Engineer: The target is a putative quinol monooxygenase from Sphingomonadaceae.
Target sequence: MPDLQHGSIATLIEFTVDVARLDEFLAYMAEVAPGTRSFAGNLGFWTYADPENPAHVVHHVAWDSLASQLRYMEWRESTGVFDMIRSFIIEGPQLTYWQLTDIY
Starting minibinder sequence: SLTSALRKILIEYAENADDDDNDKEEIKELLEAALPVLEEDGDDDAAEEVESLKSDVNDDDDDDDFTLRDVIIFIFEILFRELFEKR

Co-folded model of the target and the binder:
Amino acid sequence: MPDLQHGSIATLIEFTVDVARLDEFLAYMAEVAPGTRSFAGNLGFWTYADPENPAHVVHHVAWDSLASQLRYMEWRESTGVFDMIRSFIIEGPQLTYWQLTDIY
Amino acid sequence: SLTSALRKILIEYAENADDDDNDKEEIKELLEAALPVLEEDGDDDAAEEVESLKSDVNDDDDDDDFTLRDVIIFIFEILFRELFEKR
């Protein structure tokens, strides 16, 4: 388990994509997700799907700081990736923001 | 752009957020920096949310209503909404 630094954060982003485009969405995410995981300050990126509705998903992304996340978001906005992701969404997104605390 | 301007504001304050003093003046400065950006290029609802928070910060009836970090997260949530609910 990698040690997370103080100030590390996670966002959980819950949304539903258009089921008719789910395969297209998943293919697109497979193409862009490596860029997220390799971006400076990324601590992890995990995706989850509701087992009773595979179009209902949660993206869990962790960063070493909010500033790192903001720099990443600037990049993705400038490349049009966020516009493309938004085009798949029919419900949500809902975002929750979490700060890592020490785990004993 | 709106999202670019909000991001620059947030990065500046986020990089200095290890200060725990809950300085109301710094919170007011952040809100006052964000408000004209939201009024010019944001939606009216986001500008109203920031105006309401600025009023709450000035209200002495709420003893420990907001920290600088709370305000940063609040504005981050507006930025996130603008990125995904725009259009």

Analyst: All binding described here is a structure prediction model's estimate; no assay has measured it.

Engineer: Take the mutant Val57→Ala. Val57 sits on the binder's third helix and has no steady contact with the target. Is it expected to keep, gain or lose binding?

Analyst: It is predicted to lose binding, by a wide margin, so the running best stays as it is. The model no longer settles on a docked position, so there are no new contacts to read. Since Val57 never touches the target, the contacts don't explain the loss; the smaller side chain may loosen the binder's own core.

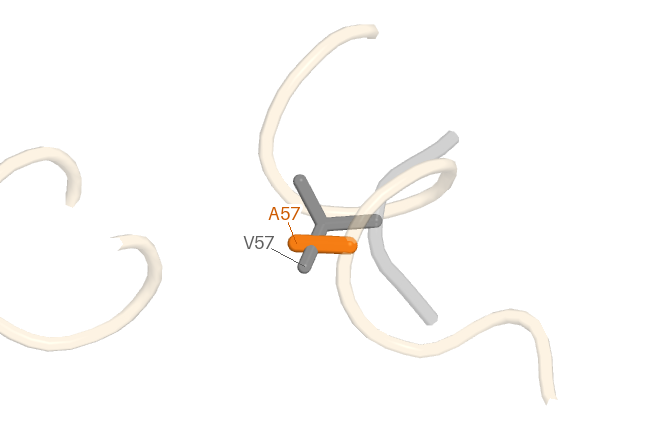
Close-up of Val57→Ala laid onto the earlier design's pose, with the old side chain gray, the new one orange and no target residue (blue in these views) near enough to be drawn. The close-ups each come from a single predicted structure, whose polar contacts are dashed; a bond that most other predictions lack is treated as absent in the text.

Engineer: The next mutant carries three changes: Leu10→Ile, Asp59→Ala and Arg69→Phe. Leu10, on helix 1, rests against the target's Leu70. Asp59 is in a loop, away from the target. Arg69, on helix 4, only grazes the target's Ile9, Tyr97 and Gln99. What happens to affinity?

Analyst: Predicted affinity falls sharply, and the running best is unchanged. The docked position is again too uncertain to give contacts. With three changes made together, the loss can't be pinned on any one of them.

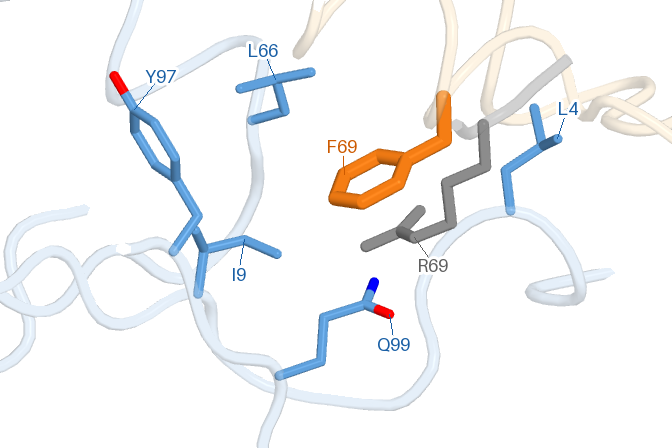
Close-up of Arg69→Phe, with the target's Leu4, Ile9, Leu66, Tyr97 and Gln99.

Engineer: Now Leu30→Phe. Leu30 is on helix 2 and makes no steady contact with the target. Is this a favourable change?

Analyst: No, it is predicted to be unfavourable, a plain loss rather than a collapse. The running best stays. Phe30 doesn't reach the target either, though the binder's Ile11 now also leans on the target's Arg71. The contacts don't account for the drop; a bulkier ring may fit poorly inside the binder itself.

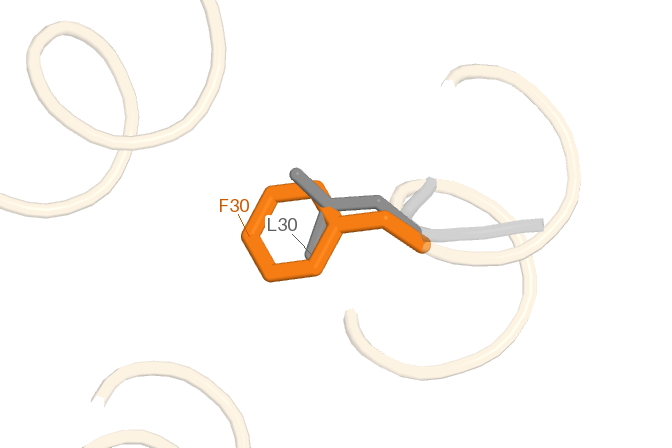
Close-up of Leu30→Phe, where no target residue is near enough to be drawn.

Engineer: Another triple mutant: Leu10→Ile, Arg69→Ile and Leu83→Ile. Leu10 covers the target's Leu70, Arg69 lightly meets Ile9, Tyr97 and Gln99, and Leu83, on helix 4, lies against the target's Glu77. Is this bad news for binding?

Analyst: Yes, very bad news by the prediction, and the running best holds its place. The model finds no dependable docking, so the fate of each contact is unknown. All three new residues are nonpolar, so polarity alone offers no simple reason, and the changes can't be judged separately.

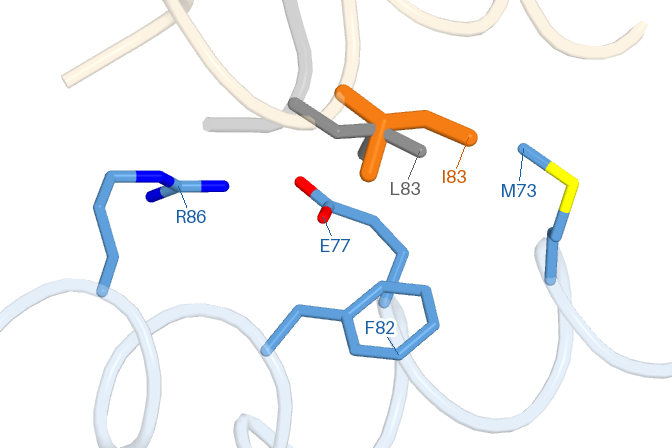
Close-up of Leu83→Ile, with the target's Met73, Glu77, Phe82 and Arg86.

Engineer: Next come Leu79→Phe, Leu83→Ile and Phe84→Trp, all on helix 4. Leu79 just brushes the target's Leu70 and Met73, Leu83 lies against Glu77, and Phe84 sits on Phe82 and Pro93. How does the set change binding?

Analyst: It is predicted to erode binding severely, so nothing is carried forward. The interface can't be placed with confidence. Two of the changes add bulk, which may crowd the site, but the mutant doesn't show which change matters.

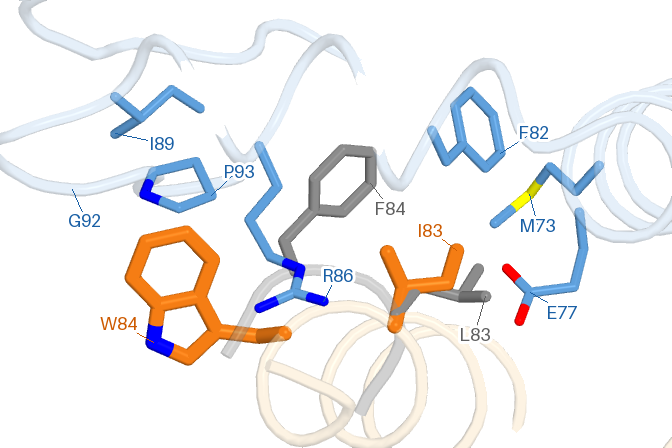
Close-up of Phe84→Trp and Leu83→Ile, with the target's Met73, Glu77, Phe82, Arg86, Ile89, Gly92 and Pro93.

Engineer: Consider Arg7→Asp alone. Arg7, on helix 1, covers the target's Leu70 and Glu74 and forms a salt bridge with its Glu77. Does the mutant keep, gain or lose binding?

Analyst: It is expected to lose binding heavily; the running best stays. No reliable docked position remains. The likely reason is charge: Asp is negative, and so are the target's Glu74 and Glu77, so an attraction probably becomes a repulsion.

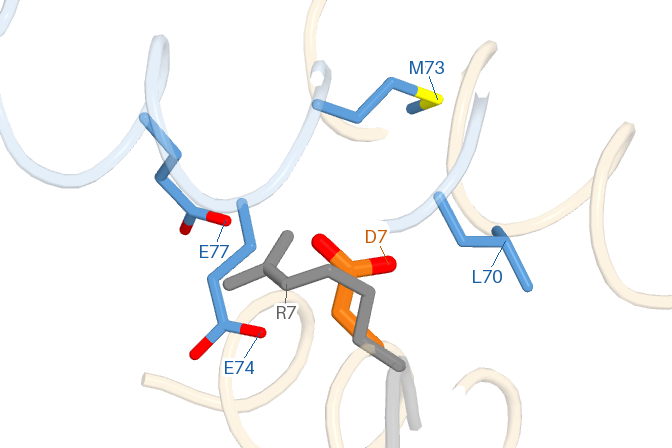
Close-up of Arg7→Asp, with the target's Leu70, Met73, Glu74 and Glu77.

Engineer: And Ile73→Glu, also alone? Ile73 is on helix 4, against the target's Tyr97. What happens to affinity?

Analyst: Affinity is predicted to fall steeply, and the change is dropped. The docking is no longer clear. A charged side chain is probably a poor replacement for a greasy one beside an aromatic ring.

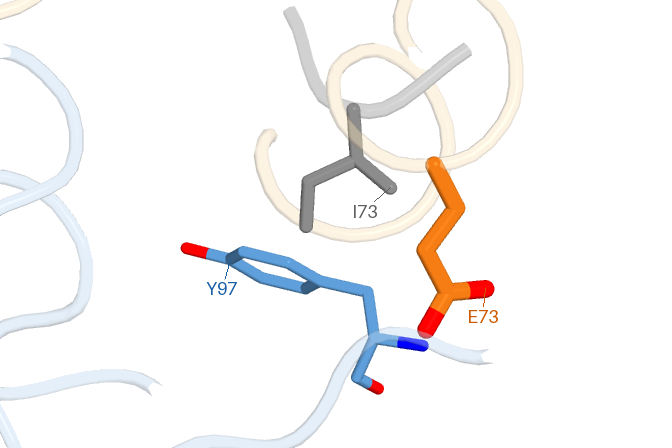
Close-up of Ile73→Glu, with the target's Tyr97.

Engineer: This mutant combines Arg7→Phe, Arg69→Phe and Glu77→Lys. Arg7 has its salt bridge with the target's Glu77 and covers Leu70 and Glu74. Arg69 lightly meets Ile9, Tyr97 and Gln99. The binder's own Glu77, on helix 4, just reaches the target's Leu95. Is the set favourable?

Analyst: Yes, strongly favourable by the prediction, and all three changes enter the running best. Phe7 lies over the target's Leu70, Met73, Glu74 and Glu77, and Phe69 covers Leu66. The binder's Lys77 makes only light contact with Leu95 and Tyr97. Nearby, Lys8 gains a salt bridge with Glu74, and Ile11 reaches Arg71 and Glu74, while Ala14 loses Leu66 and Phe76 loses Tyr97. The added nonpolar surface probably helps, but the three changes share the credit.

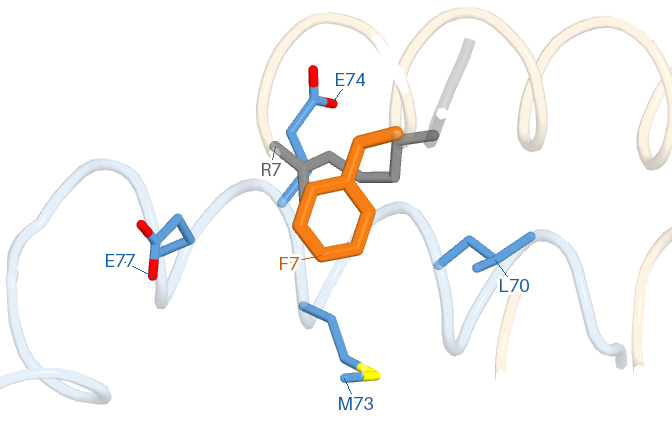
Close-up of Arg7→Phe, with the target's Leu70, Met73, Glu74 and Glu77.

Engineer: On that new background, take Leu83→Ile by itself. Leu83 now touches the target's Glu77 and Phe82, and its backbone hydrogen-bonds to Arg86. Is the change bad news?

Analyst: No, it's good news: predicted binding improves plainly, and Ile83 joins the running best. It still rests on Glu77 and Phe82, while the backbone hydrogen bond to Arg86 is no longer listed. The contacts therefore don't explain the gain. Perhaps the branched side chain simply fits better here.

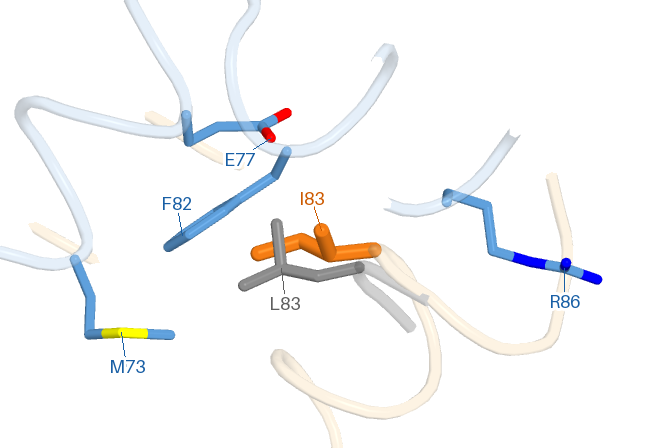
Close-up of Leu83→Ile, with the target's Met73, Glu77, Phe82 and Arg86.

Engineer: Next, Ala33→Ser, Glu40→Lys and Phe66→Gln. The first two are on helix 2, and the binder's Phe66 is in the loop before helix 4. None has a steady contact with the target. How does the set change binding?

Analyst: It is predicted to erode binding badly; the running best stays. The new residues don't touch the target either, but the interface changes elsewhere. Lys8 loses its salt bridge with Glu74, Phe69 and Ile72 both come off the target's Leu66, and Phe76 picks up Thr11. This mutant alone can't say which change is responsible.

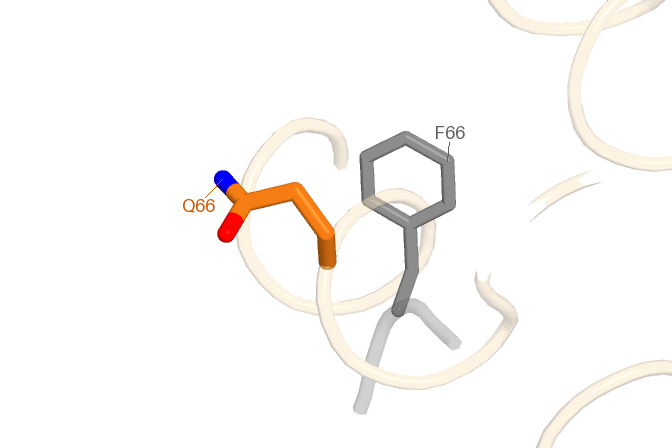
Close-up of Phe66→Gln, with the old binder laid onto the new pose and no target residue near enough to be drawn.

Engineer: Then separate one out: Phe66→Gln alone, replacing the same loop residue that doesn't touch the target. Is it expected to keep, gain or lose binding?

Analyst: It is expected to lose binding, again by a wide margin, so Phe66 stays. The binder shifts on the target. Gln66 grazes the target's Met1, Tyr13 meets Gln5 and Ile72 meets Leu4, but the Lys8 salt bridge and the contacts of Phe69 and Ile72 with the target's Leu66 are lost. This one change is enough for a large predicted loss. Phe66 probably helps hold the binder's own shape, where a polar Gln would serve poorly.

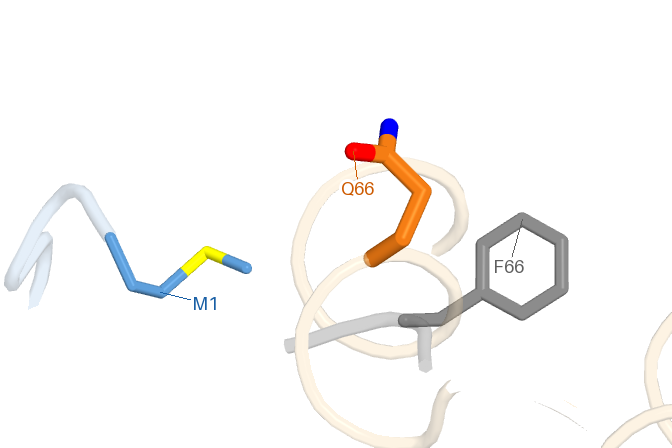
Close-up of Phe66→Gln, with the target's Met1.

Engineer: Now Leu10→Ala, Glu15→Gln and Phe84→Gln. Leu10 covers the target's Leu70, Glu15 on helix 1 has a salt bridge with Arg71, and Phe84 touches Phe82, Arg86 and Pro93. What happens to affinity?

Analyst: Predicted affinity drops sharply, and the running best is unchanged. The model can't place the binder dependably. Together the changes remove nonpolar surface and a negative charge facing Arg71, a plausible cause, though their shares can't be separated.

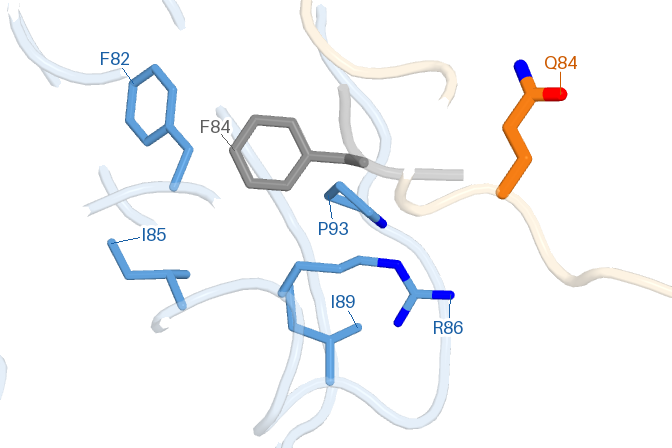
Close-up of Phe84→Gln laid onto the earlier design's pose, with the target's Phe82, Ile85, Arg86, Ile89 and Pro93.

Engineer: Next, Ile11→Arg, Glu15→Asp and Phe84→Leu. Ile11 rests on the target's Leu70, Arg71 and Glu74, Glu15 pairs with Arg71, and Phe84 covers Phe82, Arg86 and Pro93. Is this set favourable?

Analyst: No, it is predicted to be strongly unfavourable, and none of it is kept. Arg11 gains a salt bridge with Glu74 but sits close to the target's Arg71, a like charge that may repel it. Asp15 keeps its salt bridge with Arg71, and Leu84 loses Arg86. Elsewhere, Lys8 trades its salt bridge for plain contact with Glu74, Phe76 loses Leu95, and Phe80 swaps Pro93 for Thr11. The blame remains shared.

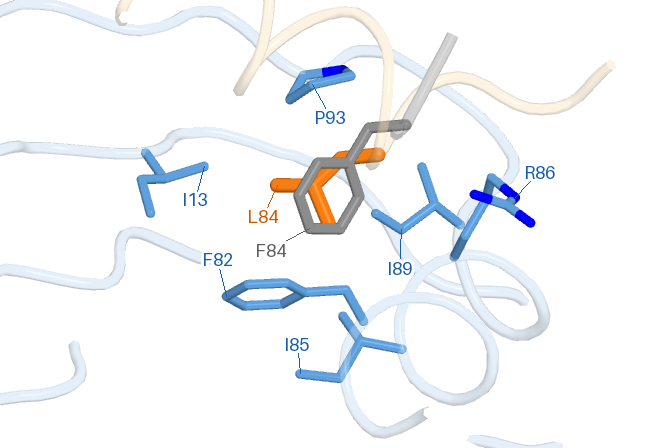
Close-up of Phe84→Leu, with the target's Ile13, Phe82, Ile85, Arg86, Ile89 and Pro93.

Engineer: Then Phe7→Asn, Asp19→Glu and Phe80→Thr. Phe7 covers the target's Met73, Glu74 and Glu77. Asp19, in a loop, brushes His6. Phe80, on helix 4, fills in against Ile13, Met73, Pro93 and Leu95. Is this bad news?

Analyst: Yes, the prediction is much worse, and the running best stays. Asn7's side chain hydrogen-bonds to the backbone of Leu70, Glu19's backbone does so to His6, and Thr80 hydrogen-bonds to Tyr97. Yet Thr80 gives up Ile13, Pro93 and Leu95, and Phe69 and Ile72 leave the target's Leu66. The new hydrogen bonds probably don't repay the lost nonpolar contact, whichever change weighs most.

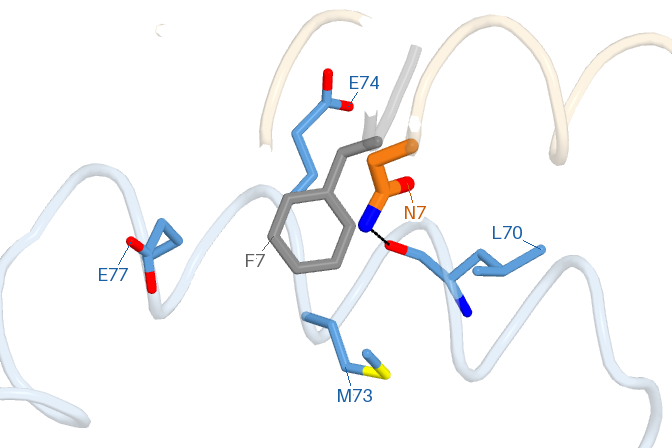
Close-up of Phe7→Asn, with the target's Leu70, Met73, Glu74 and Glu77.

Engineer: A single change next: Lys8→Leu. Lys8, on helix 1, holds a salt bridge with the target's Glu74. How does it change binding?

Analyst: It is predicted to leave binding about as it is, so Lys8 stays. Leu8 still lies against Glu74 but without the salt bridge, and Ile11 lets go of Glu74. The nonpolar contact may roughly offset the lost charge pairing.

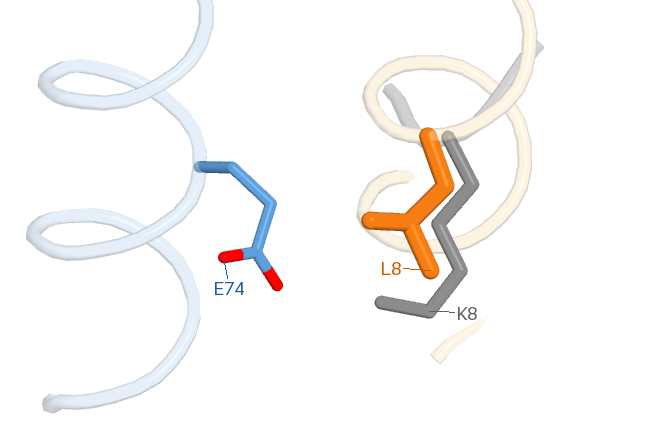
Close-up of Lys8→Leu, with the target's Glu74.

Engineer: Now Ile11→Leu, Phe69→Glu and Ile73→Ser. Ile11 touches the target's Leu70, Arg71 and Glu74, Phe69 covers Leu66, and Ile73 covers Leu66 and Tyr97. Does this mutant keep, gain or lose binding?

Analyst: It is expected to lose binding, plainly but not drastically, and the running best stays. Leu11 swaps Glu74 for Ala67, Glu69 hydrogen-bonds to Tyr97 and Gln99, and Ser73 keeps only Tyr97. Two greasy residues turn polar and leave Leu66, which is a likely reason, though the three changes aren't separated.

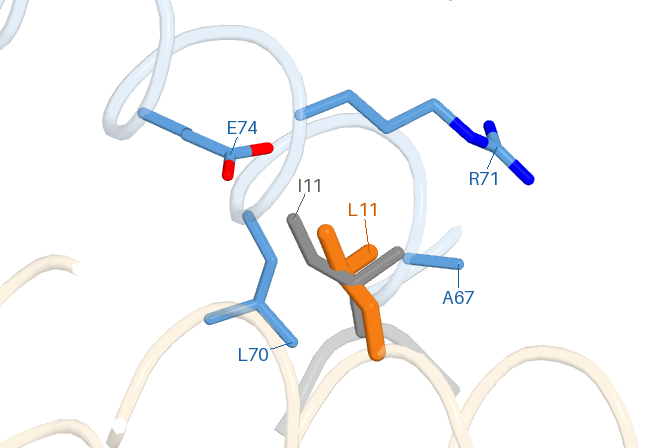
Close-up of Ile11→Leu, with the target's Ala67, Leu70, Arg71 and Glu74.

Engineer: And Ser4→Thr, Leu10→Val and Phe69→Tyr? Ser4, on helix 1, brushes the target's Glu74, Leu10 covers Leu70, and Phe69 covers Leu66. What happens to affinity?

Analyst: Predicted affinity holds about steady, so the running best isn't replaced. Thr4 and Val10 keep their predecessors' contacts. Tyr69 stays on Leu66 and adds a hydrogen bond to Tyr97, while Phe76 reaches Thr11. All three residues are close in character to the ones they replace, which probably explains the small effect.

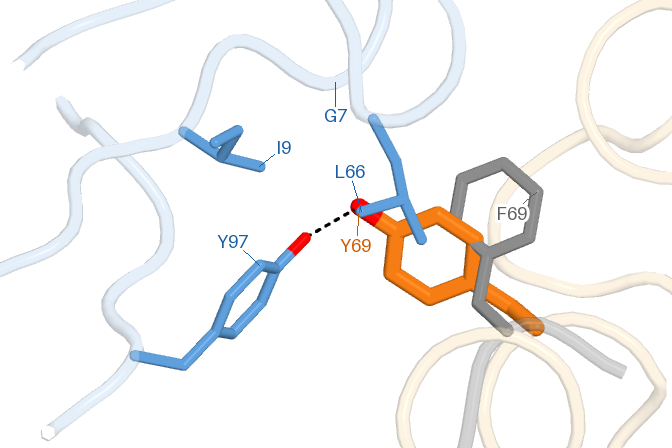
Close-up of Phe69→Tyr, with the target's Gly7, Ile9, Leu66 and Tyr97.

Engineer: Which design stands as the overall best?

Analyst: The start with Arg7→Phe, Arg69→Phe, Glu77→Lys and Leu83→Ile, predicted to bind far better than the start itself.
Final sequence: SLTSALFKILIEYAENADDDDNDKEEIKELLEAALPVLEEDGDDDAAEEVESLKSDVNDDDDDDDFTLFDVIIFIFKILFREIFEKR

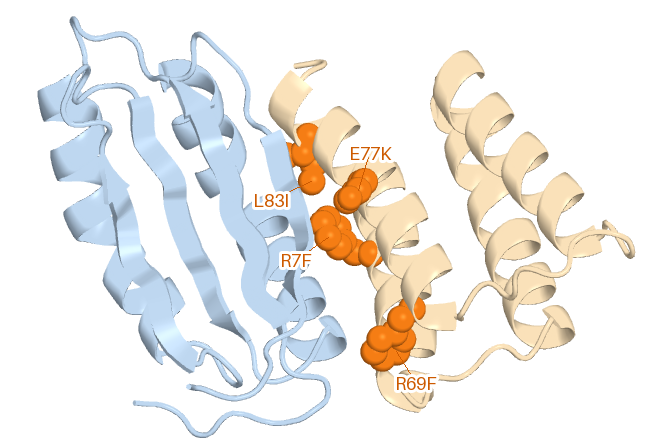
The whole final complex, with the target pale blue, the binder pale orange and the side chains that differ from the start as orange spheres.

Engineer: So what does this target want from a binder?

Analyst: The predictions favor two helices presenting a mostly nonpolar face. On helix 4, Phe69, Ile72, Ile73, Phe76, Phe80, Ile83 and Phe84 cover a greasy stretch of the target that includes Leu66, Leu70, Met73, Phe82, Pro93, Leu95 and Tyr97. Position 73 should stay nonpolar: Glu alone is predicted to be ruinous. Ile at 83 helps by itself on the improved background, though it also appears in two failed sets. At 69, an aromatic looks suitable, since Tyr does about as well as Phe, but every test there comes in a group. Phe80 and Phe84 are best kept, with the same caution.

On helix 1, position 7 faces Glu74 and Glu77. Asp is clearly to be avoided there, and Phe looks better than Arg, though it arrives with two other changes. Leu10 and Ile11 supply nonpolar contact; Val at 10 seems tolerable. Glu15 pairs with Arg71 and is worth keeping, although no test isolates it. The salt bridge from Lys8 to Glu74 appears dispensable, since Leu does about as well.

Finally, leave the binder's Val57, Leu30 and Phe66 alone. They have no steady contact with the target, yet changing any one of them is predicted to weaken binding, so a residue away from the interface isn't automatically free to change.